Biochemist: A lone tryptophan sits among the helical residues of this site on our target, a DUF2787 domain-containing protein from Gammaproteobacteria.

The target sequence is MRIQYEGLALPVTKRFIDALIEVIEPVKEPMAEFITVNFRDPKYSAEQGGYHPVEIMITGRCGRYELCYITDFCYAGIGDCAELVKSLDFEFIAGTFQDITGYYPIEVAREIYPIWEDNFLTYWLDMGVFEVEVSS

The starting 94-residue minibinder is RLSPGEQKQVERLAAYLTEEEAEELRALVRKYDEEGLGSLFIQNLLALVAVVERGDEEKAREKLEGMLESPIFGEAFPIAEQLAERVRERVARQ

Structural biologist: Every structure and binding outcome here is a computer prediction, not a measurement. Each candidate is compared with the reference, the best design so far. Mutated residues belong to the binder, and the partners they touch belong to the target.

Biochemist: Take E35->D with I72->M. E35 in helix 2 has no steady partner, while loop residue I72 rests on target E111 and I112. This pair would impair recognition. True?

Structural biologist: True, predicted recognition is greatly impaired. D35 still has no partner, and M72 keeps both contacts while adding I115. The contacts don't explain the drop, and the starting design remains the reference.

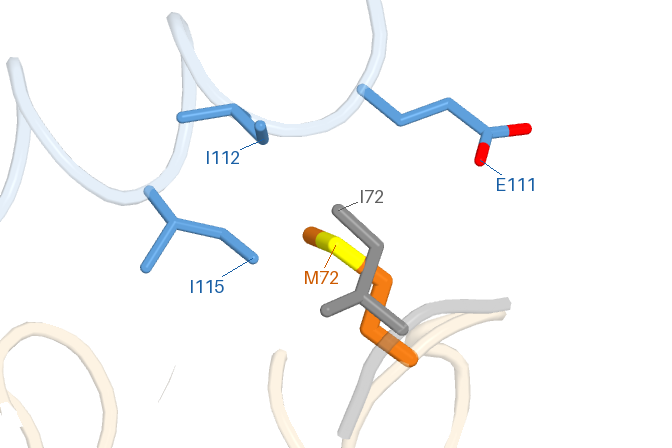
I72->M beside target E111, I112 and I115, with the old side chain gray, the new one orange and target residues blue. These views use one predicted model apiece and draw its polar contacts as dashes; the text follows the consensus of the predictions, so the two can differ.

Biochemist: E6 in helix 1 grazes target H52, and loop residue P71 lies against E111. If the reference acquires E6->D and P71->S, which way would binding move?

Structural biologist: Probably nowhere; the prediction stays flat, so neither is kept. D6 loses touch, and the S71 hydroxyl hydrogen-bonds to E111. That may offset the bonds binder K8 and Q9 lose to the target backbone.

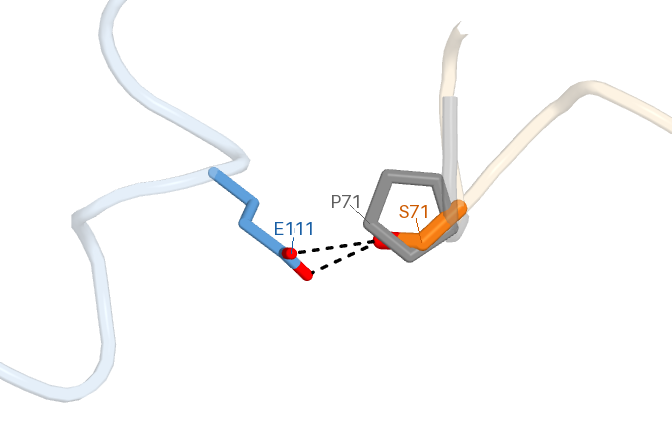
P71->S beside target E111.

Biochemist: R1, in a loop, has no steady partner, and N44 in helix 3 leans on target I115. Does binding get worse or better with R1->G and N44->T?

Structural biologist: Far better, by prediction, and this becomes the reference. G1 makes no lasting contact, while T44 hydrogen-bonds to N119. A short hydroxyl side chain meeting an amide plausibly suits this spot better than an amide against a hydrophobic residue, though neither mutation is tested alone.

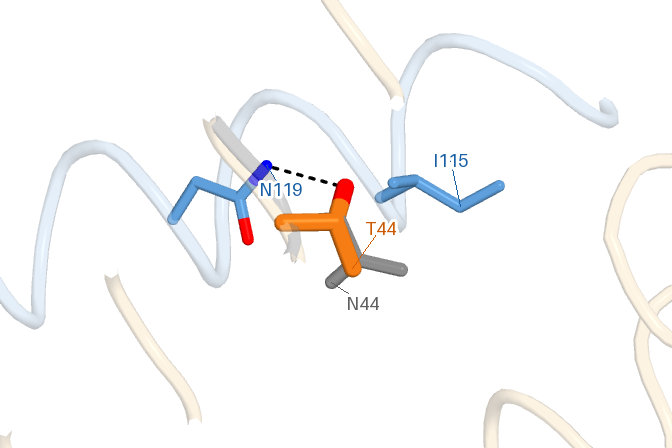
N44->T with target I115 and N119.

Biochemist: In helix 1, G5 and Q9 hydrogen-bond to the backbone of target A46 and G50, respectively. Binder A50 in helix 3 touches M127. G5->S, Q9->S and A50->K would impair recognition. True?

Structural biologist: True, and severely, in the prediction. K50 still meets M127, but S5 only brushes A46 and G49, S9 has no partner, and binder K8 loses its bond to target E47. Helix 1 may need glycine's smallness and glutamine's reach to hold this target loop.

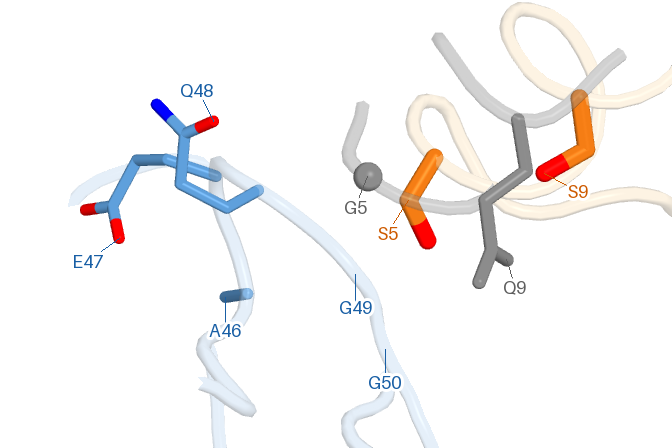
G5->S and Q9->S along target A46 through G50.

Biochemist: Loop residue S3 skims target A46 and Y75. In helix 3, L40 sits against I115 and the tryptophan, W116, and A50 against M127. With S3->V, L40->F and A50->G, where would binding go?

Structural biologist: Upward, the model suggests, and all three enter the reference. V3 settles onto A46, Y75 and A76, F40 adds L88 and I112 to its contacts, and binder G50 hardly reaches M127. Broader hydrophobic contact could explain the gain, but no single mutation can be credited.

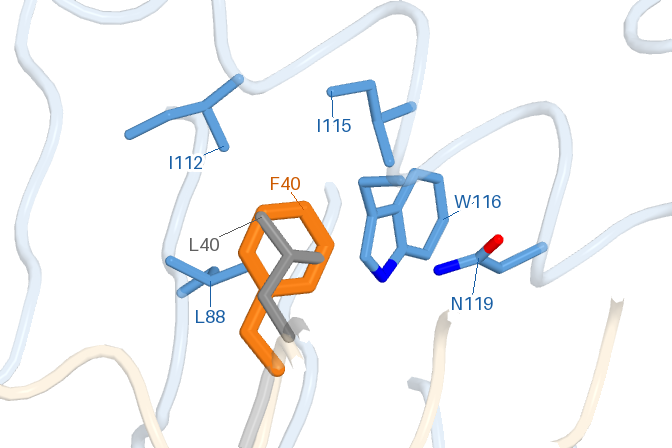
L40->F among target L88, I112, I115, W116 and N119.

Biochemist: K8 in helix 1 bonds to the backbone of target E47, and F40 covers that hydrophobic patch. Is binding worse or better with K8->N and F40->L?

Structural biologist: Most likely neither, as computed, so the reference stands. N8 hydrogen-bonds to Q48 instead. L40 gives up L88 but holds I112, I115 and W116, and binder V3 loses its packing. Leucine seems adequate here, unless the new bonds mask a cost.

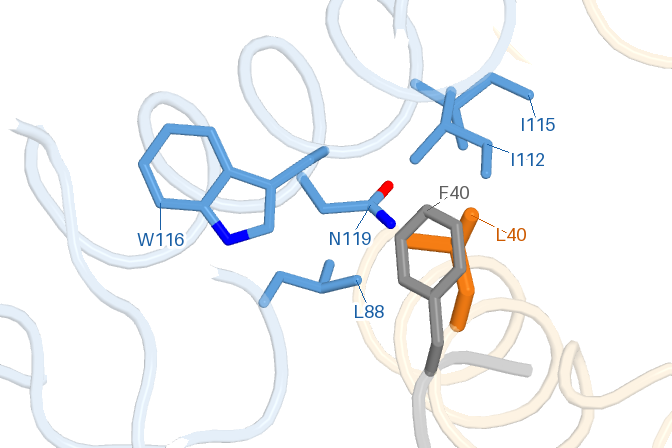
F40->L among target L88, I112, I115 and W116.

Biochemist: K8 has that E47 bond, and S39 in helix 3 hydrogen-bonds to target H52. K8->R with S39->Y would impair recognition. True?

Structural biologist: True, modelled recognition is impaired. R8 preserves the E47 bond. Y39 lies against H52, S87 and I100, exchanging the H52 bond for one to the S87 backbone. Binder P4 and Q9 lose their hold on the target loop, so the bulky ring may disturb how helix 1 sits.

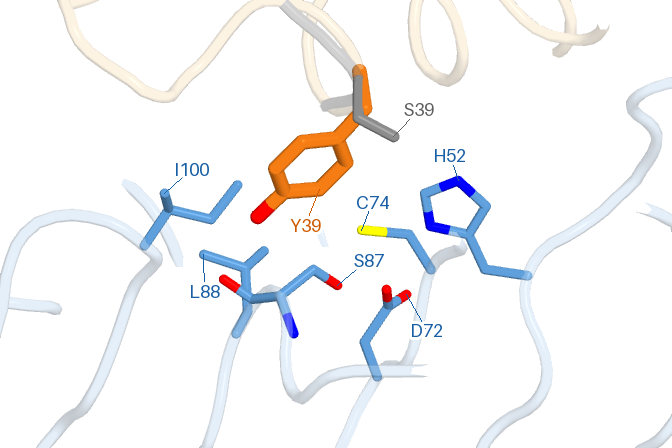
S39->Y near target H52, S87 and I100.

Biochemist: V3 contacts target A46, Y75 and A76, P71 contacts E111, and I72 contacts E111 and I112. Suppose the reference gains V3->T, P71->G and I72->V. Which way does binding move?

Structural biologist: It is expected to stay level, and none is kept. T3 retains A46 and Y75 and bonds to the A46 backbone. G71 scarcely meets E111, while V72 adds I115. Small gains and losses may cancel.

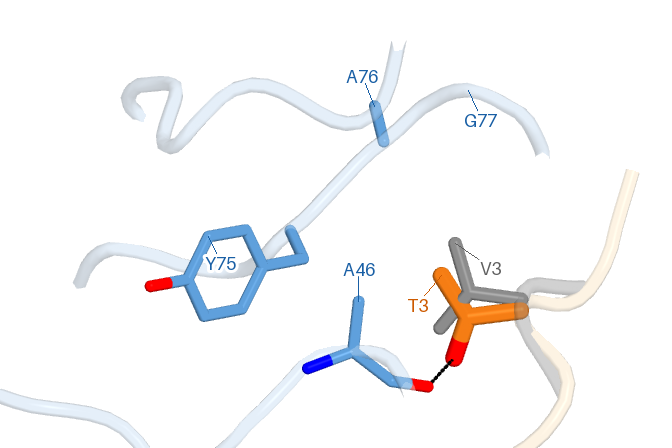
V3->T beside target A46, Y75, A76 and G77.

Biochemist: In helix 1, P4 rests on target E47 and R12 just reaches Q48. Can you tell me whether P4->I with R12->K makes binding worse or better?

Structural biologist: Neither, by prediction, so the reference holds. I4 only grazes A46 and E47, and K12 has no stable partner. The original contacts probably contribute little.

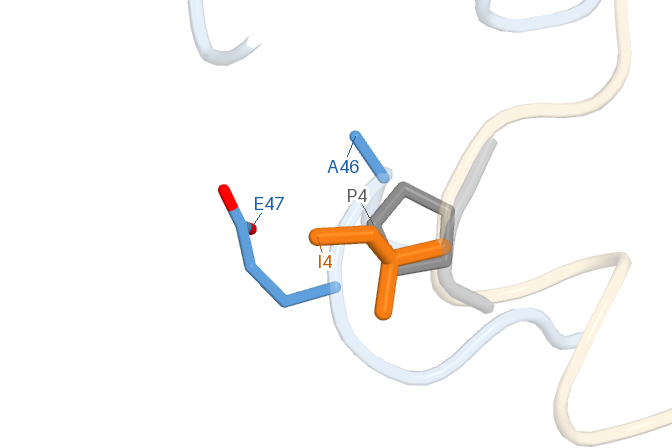
P4->I beside target A46 and E47.

Biochemist: F40 covers the W116 patch. Q43 in helix 3 bonds to the backbone of target G50 and H52, and through its own backbone to Y123. K63 in helix 4 forms a salt bridge with D118 and a hydrogen bond with T122. F40->D, Q43->M and K63->D would impair recognition. True?

Structural biologist: True, the computed loss is large, and the binder shifts position. D40 barely engages the patch, M43 touches H52 and Y123 without glutamine's side-chain bonds, and D63 loses its partners. A carboxylate probably suits neither a hydrophobic surface nor the vicinity of acidic D118, but the three effects can't be separated.

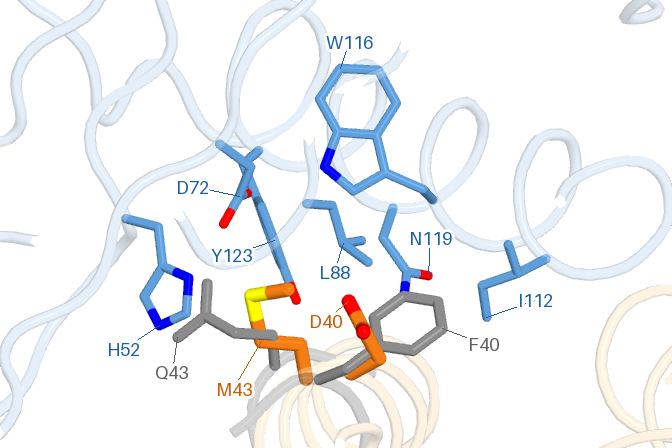
Q43->M and F40->D among target H52, L88, I112, W116 and Y123.

Biochemist: K8 bonds to target E47. In helix 3, A47 nestles against N119, T122 and Y123, and R54 bonds to the D126 backbone. Where would K8->Q, A47->L and R54->K send binding?

Structural biologist: Sharply downward, in the model. Q8 keeps its bond, L47 keeps the same neighbours, and K54 merely brushes M127. Binder P4 and Q9 lose contacts too. My inference is that leucine is too large for this close approach and pushes the surfaces apart.

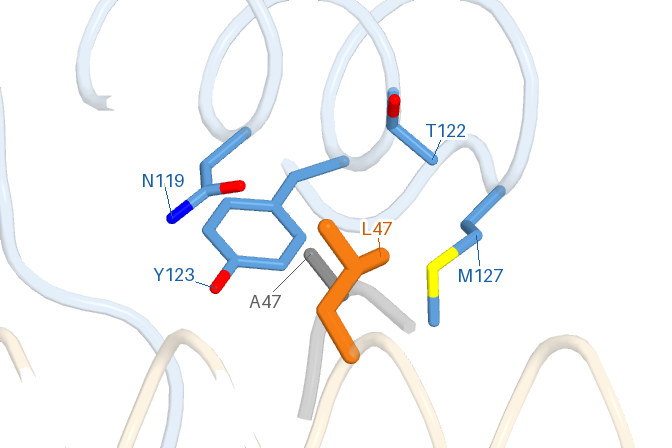
A47->L against target N119, T122, Y123 and M127.

Biochemist: L46 in helix 3 lies on target Y51, and loop residue F73 on I115. Is binding worse or better with L46->I and F73->A?

Structural biologist: Worse, the prediction says. I46 still meets Y51, but A73 hardly reaches I115. Removing the ring probably uncovers hydrophobic surface, although isoleucine's branching near the backbone could also strain the helix.

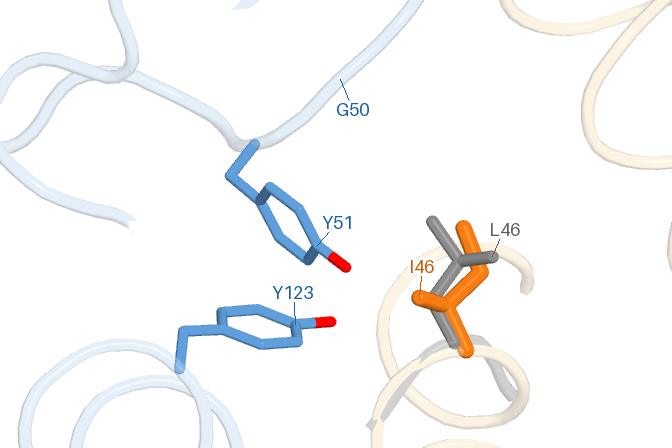
L46->I near target G50, Y51 and Y123.

Biochemist: E35 now skims target T101, L46 contacts Y51, and R54 bonds to the D126 backbone. E35->D, L46->F and R54->L would impair recognition. True?

Structural biologist: Not true; predicted recognition stays steady, and so does the reference. D35 still skims T101, F46 lightly touches Y51, Y123 and M127, and L54 rests against D126 and M127. Packing may substitute for the arginine's bond.

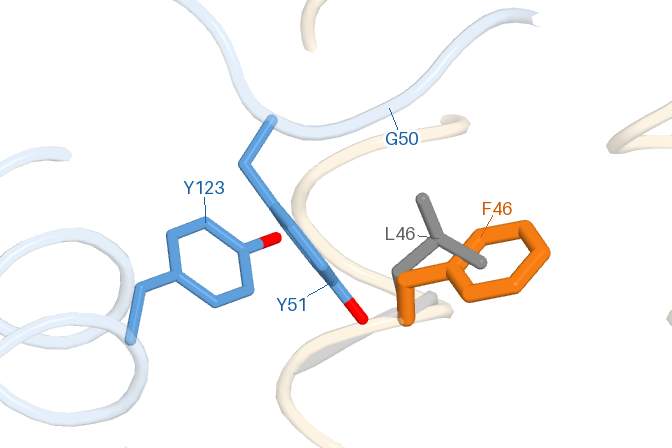
L46->F near target G50, Y51 and Y123.

Biochemist: V3 sits on target A46, Y75 and A76, and K63 holds D118 and T122. If the reference takes V3->T and K63->A, which direction would binding move?

Structural biologist: Downward, as modelled. T3 keeps only Y75, and A63 loses the salt bridge and hydrogen bond, barely reaching D118. Since T3 is tolerated in an earlier candidate, the missing lysine is the likelier cause.

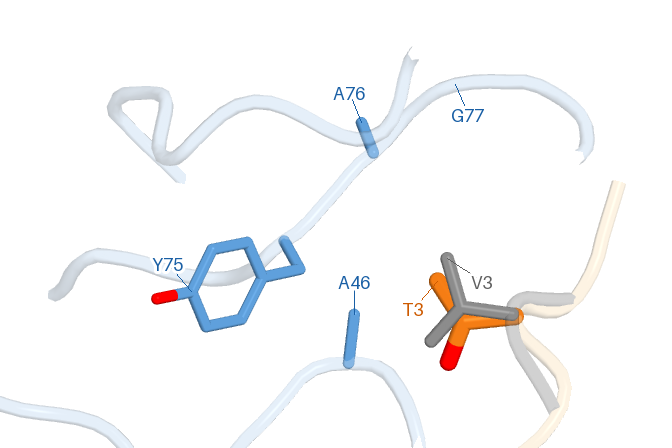
V3->T with target A46, Y75, A76 and G77.

Biochemist: E35 grazes target T101, and I72 leans on E111 and I112. Do E35->N and I72->V make binding worse or better?

Structural biologist: Most likely neither, by prediction, and they aren't retained. N35 grazes T101 too, and V72 adds I115. Methionine also reaches I115, yet its candidate fares badly, so a compact, branched shape may matter more than that contact.

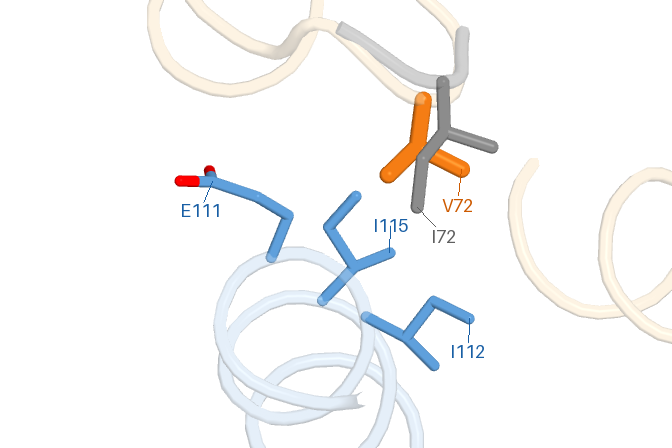
I72->V beside target E111, I112 and I115.

Biochemist: F40 spans target L88, I112, I115 and W116, and R54 bonds to the D126 backbone. F40->L with R54->K would impair recognition. True?

Structural biologist: Not true; computed recognition holds about level, leaving the reference in place. L40 keeps I115 and W116, K54 lies along D126 and M127, and binder V3 again loses its packing. Tolerance of K54 here strengthens the suspicion against A47->L in the earlier candidate.

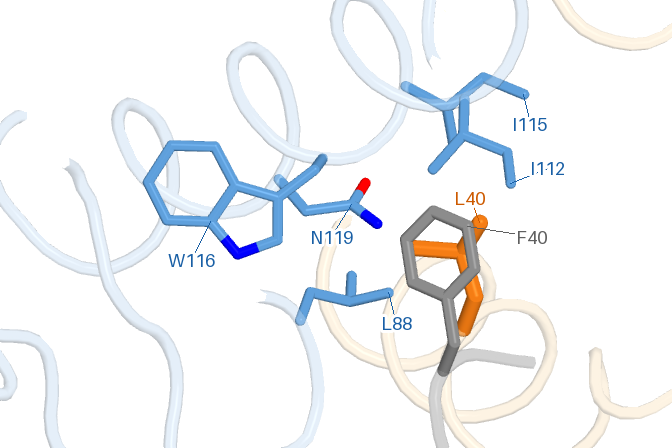
F40->L with target L88, I112, I115 and W116.

Biochemist: Q9 touches target G49 and bonds to the backbone of target G50, L46 contacts Y51, and K63 holds D118 and T122. Given Q9->Y, L46->I and K63->L, where would binding head?

Structural biologist: Steeply downward, in the prediction. Y9 finds no steady partner, I46 stays on Y51, and L63 touches D118 but cannot pair with its charge. Binder K59 picks up a salt bridge to D118, apparently too little to replace the polar contacts lost at both positions.

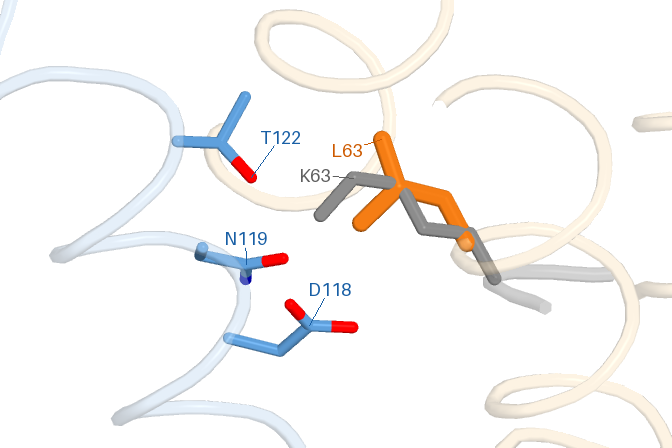
K63->L beside target D118, N119 and T122.

Biochemist: V3 rests on target A46, Y75 and A76. K59 in helix 4 forms a salt bridge with D126 but lies near the target's positive R15. Is binding worse or better with V3->S and K59->G?

Structural biologist: Neither, the model suggests, so they aren't adopted. S3 only brushes A46 and Y75, and G59 has no partner. Losing an attraction and a repulsion together may balance out, and valine's packing looks dispensable.

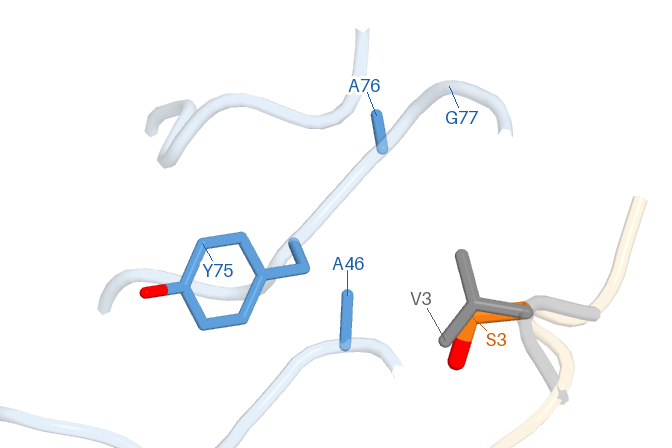
V3->S beside target A46, Y75, A76 and G77.

Biochemist: Which design comes out best overall?

Structural biologist: The one carrying R1->G, S3->V, L40->F, N44->T and A50->G. It is predicted to bind far better than the start, with a confidently modelled interface.

Its sequence is GLVPGEQKQVERLAAYLTEEEAEELRALVRKYDEEGLGSFFIQTLLALVGVVERGDEEKAREKLEGMLESPIFGEAFPIAEQLAERVRERVARQ

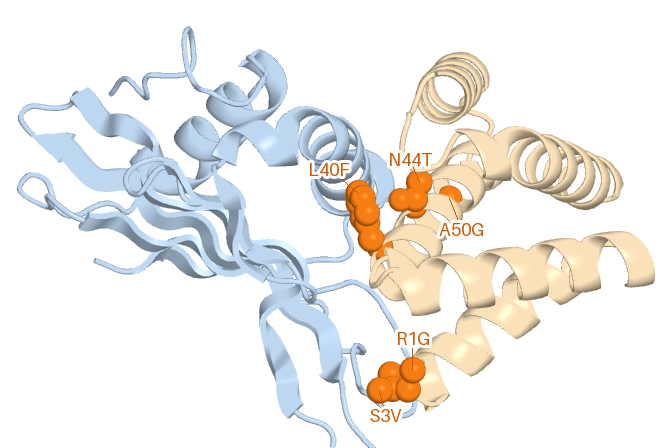
The whole final complex, with the target pale blue, the binder pale orange and side chains that differ from the start as orange spheres.

Biochemist: What does this target want from a binder?

Structural biologist: The mutations come in groups, so each preference is an inference. The predictions favor a closely seated helix 3, with threonine at 44 bonding to target N119 and phenylalanine or leucine at 40 covering I115 and W116. They favor small residues at binder positions 39, 47 and 50, and glutamine at 43 to reach the target backbone.

Around that core, they favor binder G5 and Q9 against the target loop from A46 to G50, lysine at 63 for target D118 and T122, isoleucine or valine at 72, and a large hydrophobic residue at 73 over target I115. Binder positions 3, 4, 12, 54, 59 and 71 look more forgiving.

They disfavor an acid at 40, bulk at 39 or 47, and giving up the polar side chains at 9, 43 or 63. An added contact alone is no guarantee of better predicted binding.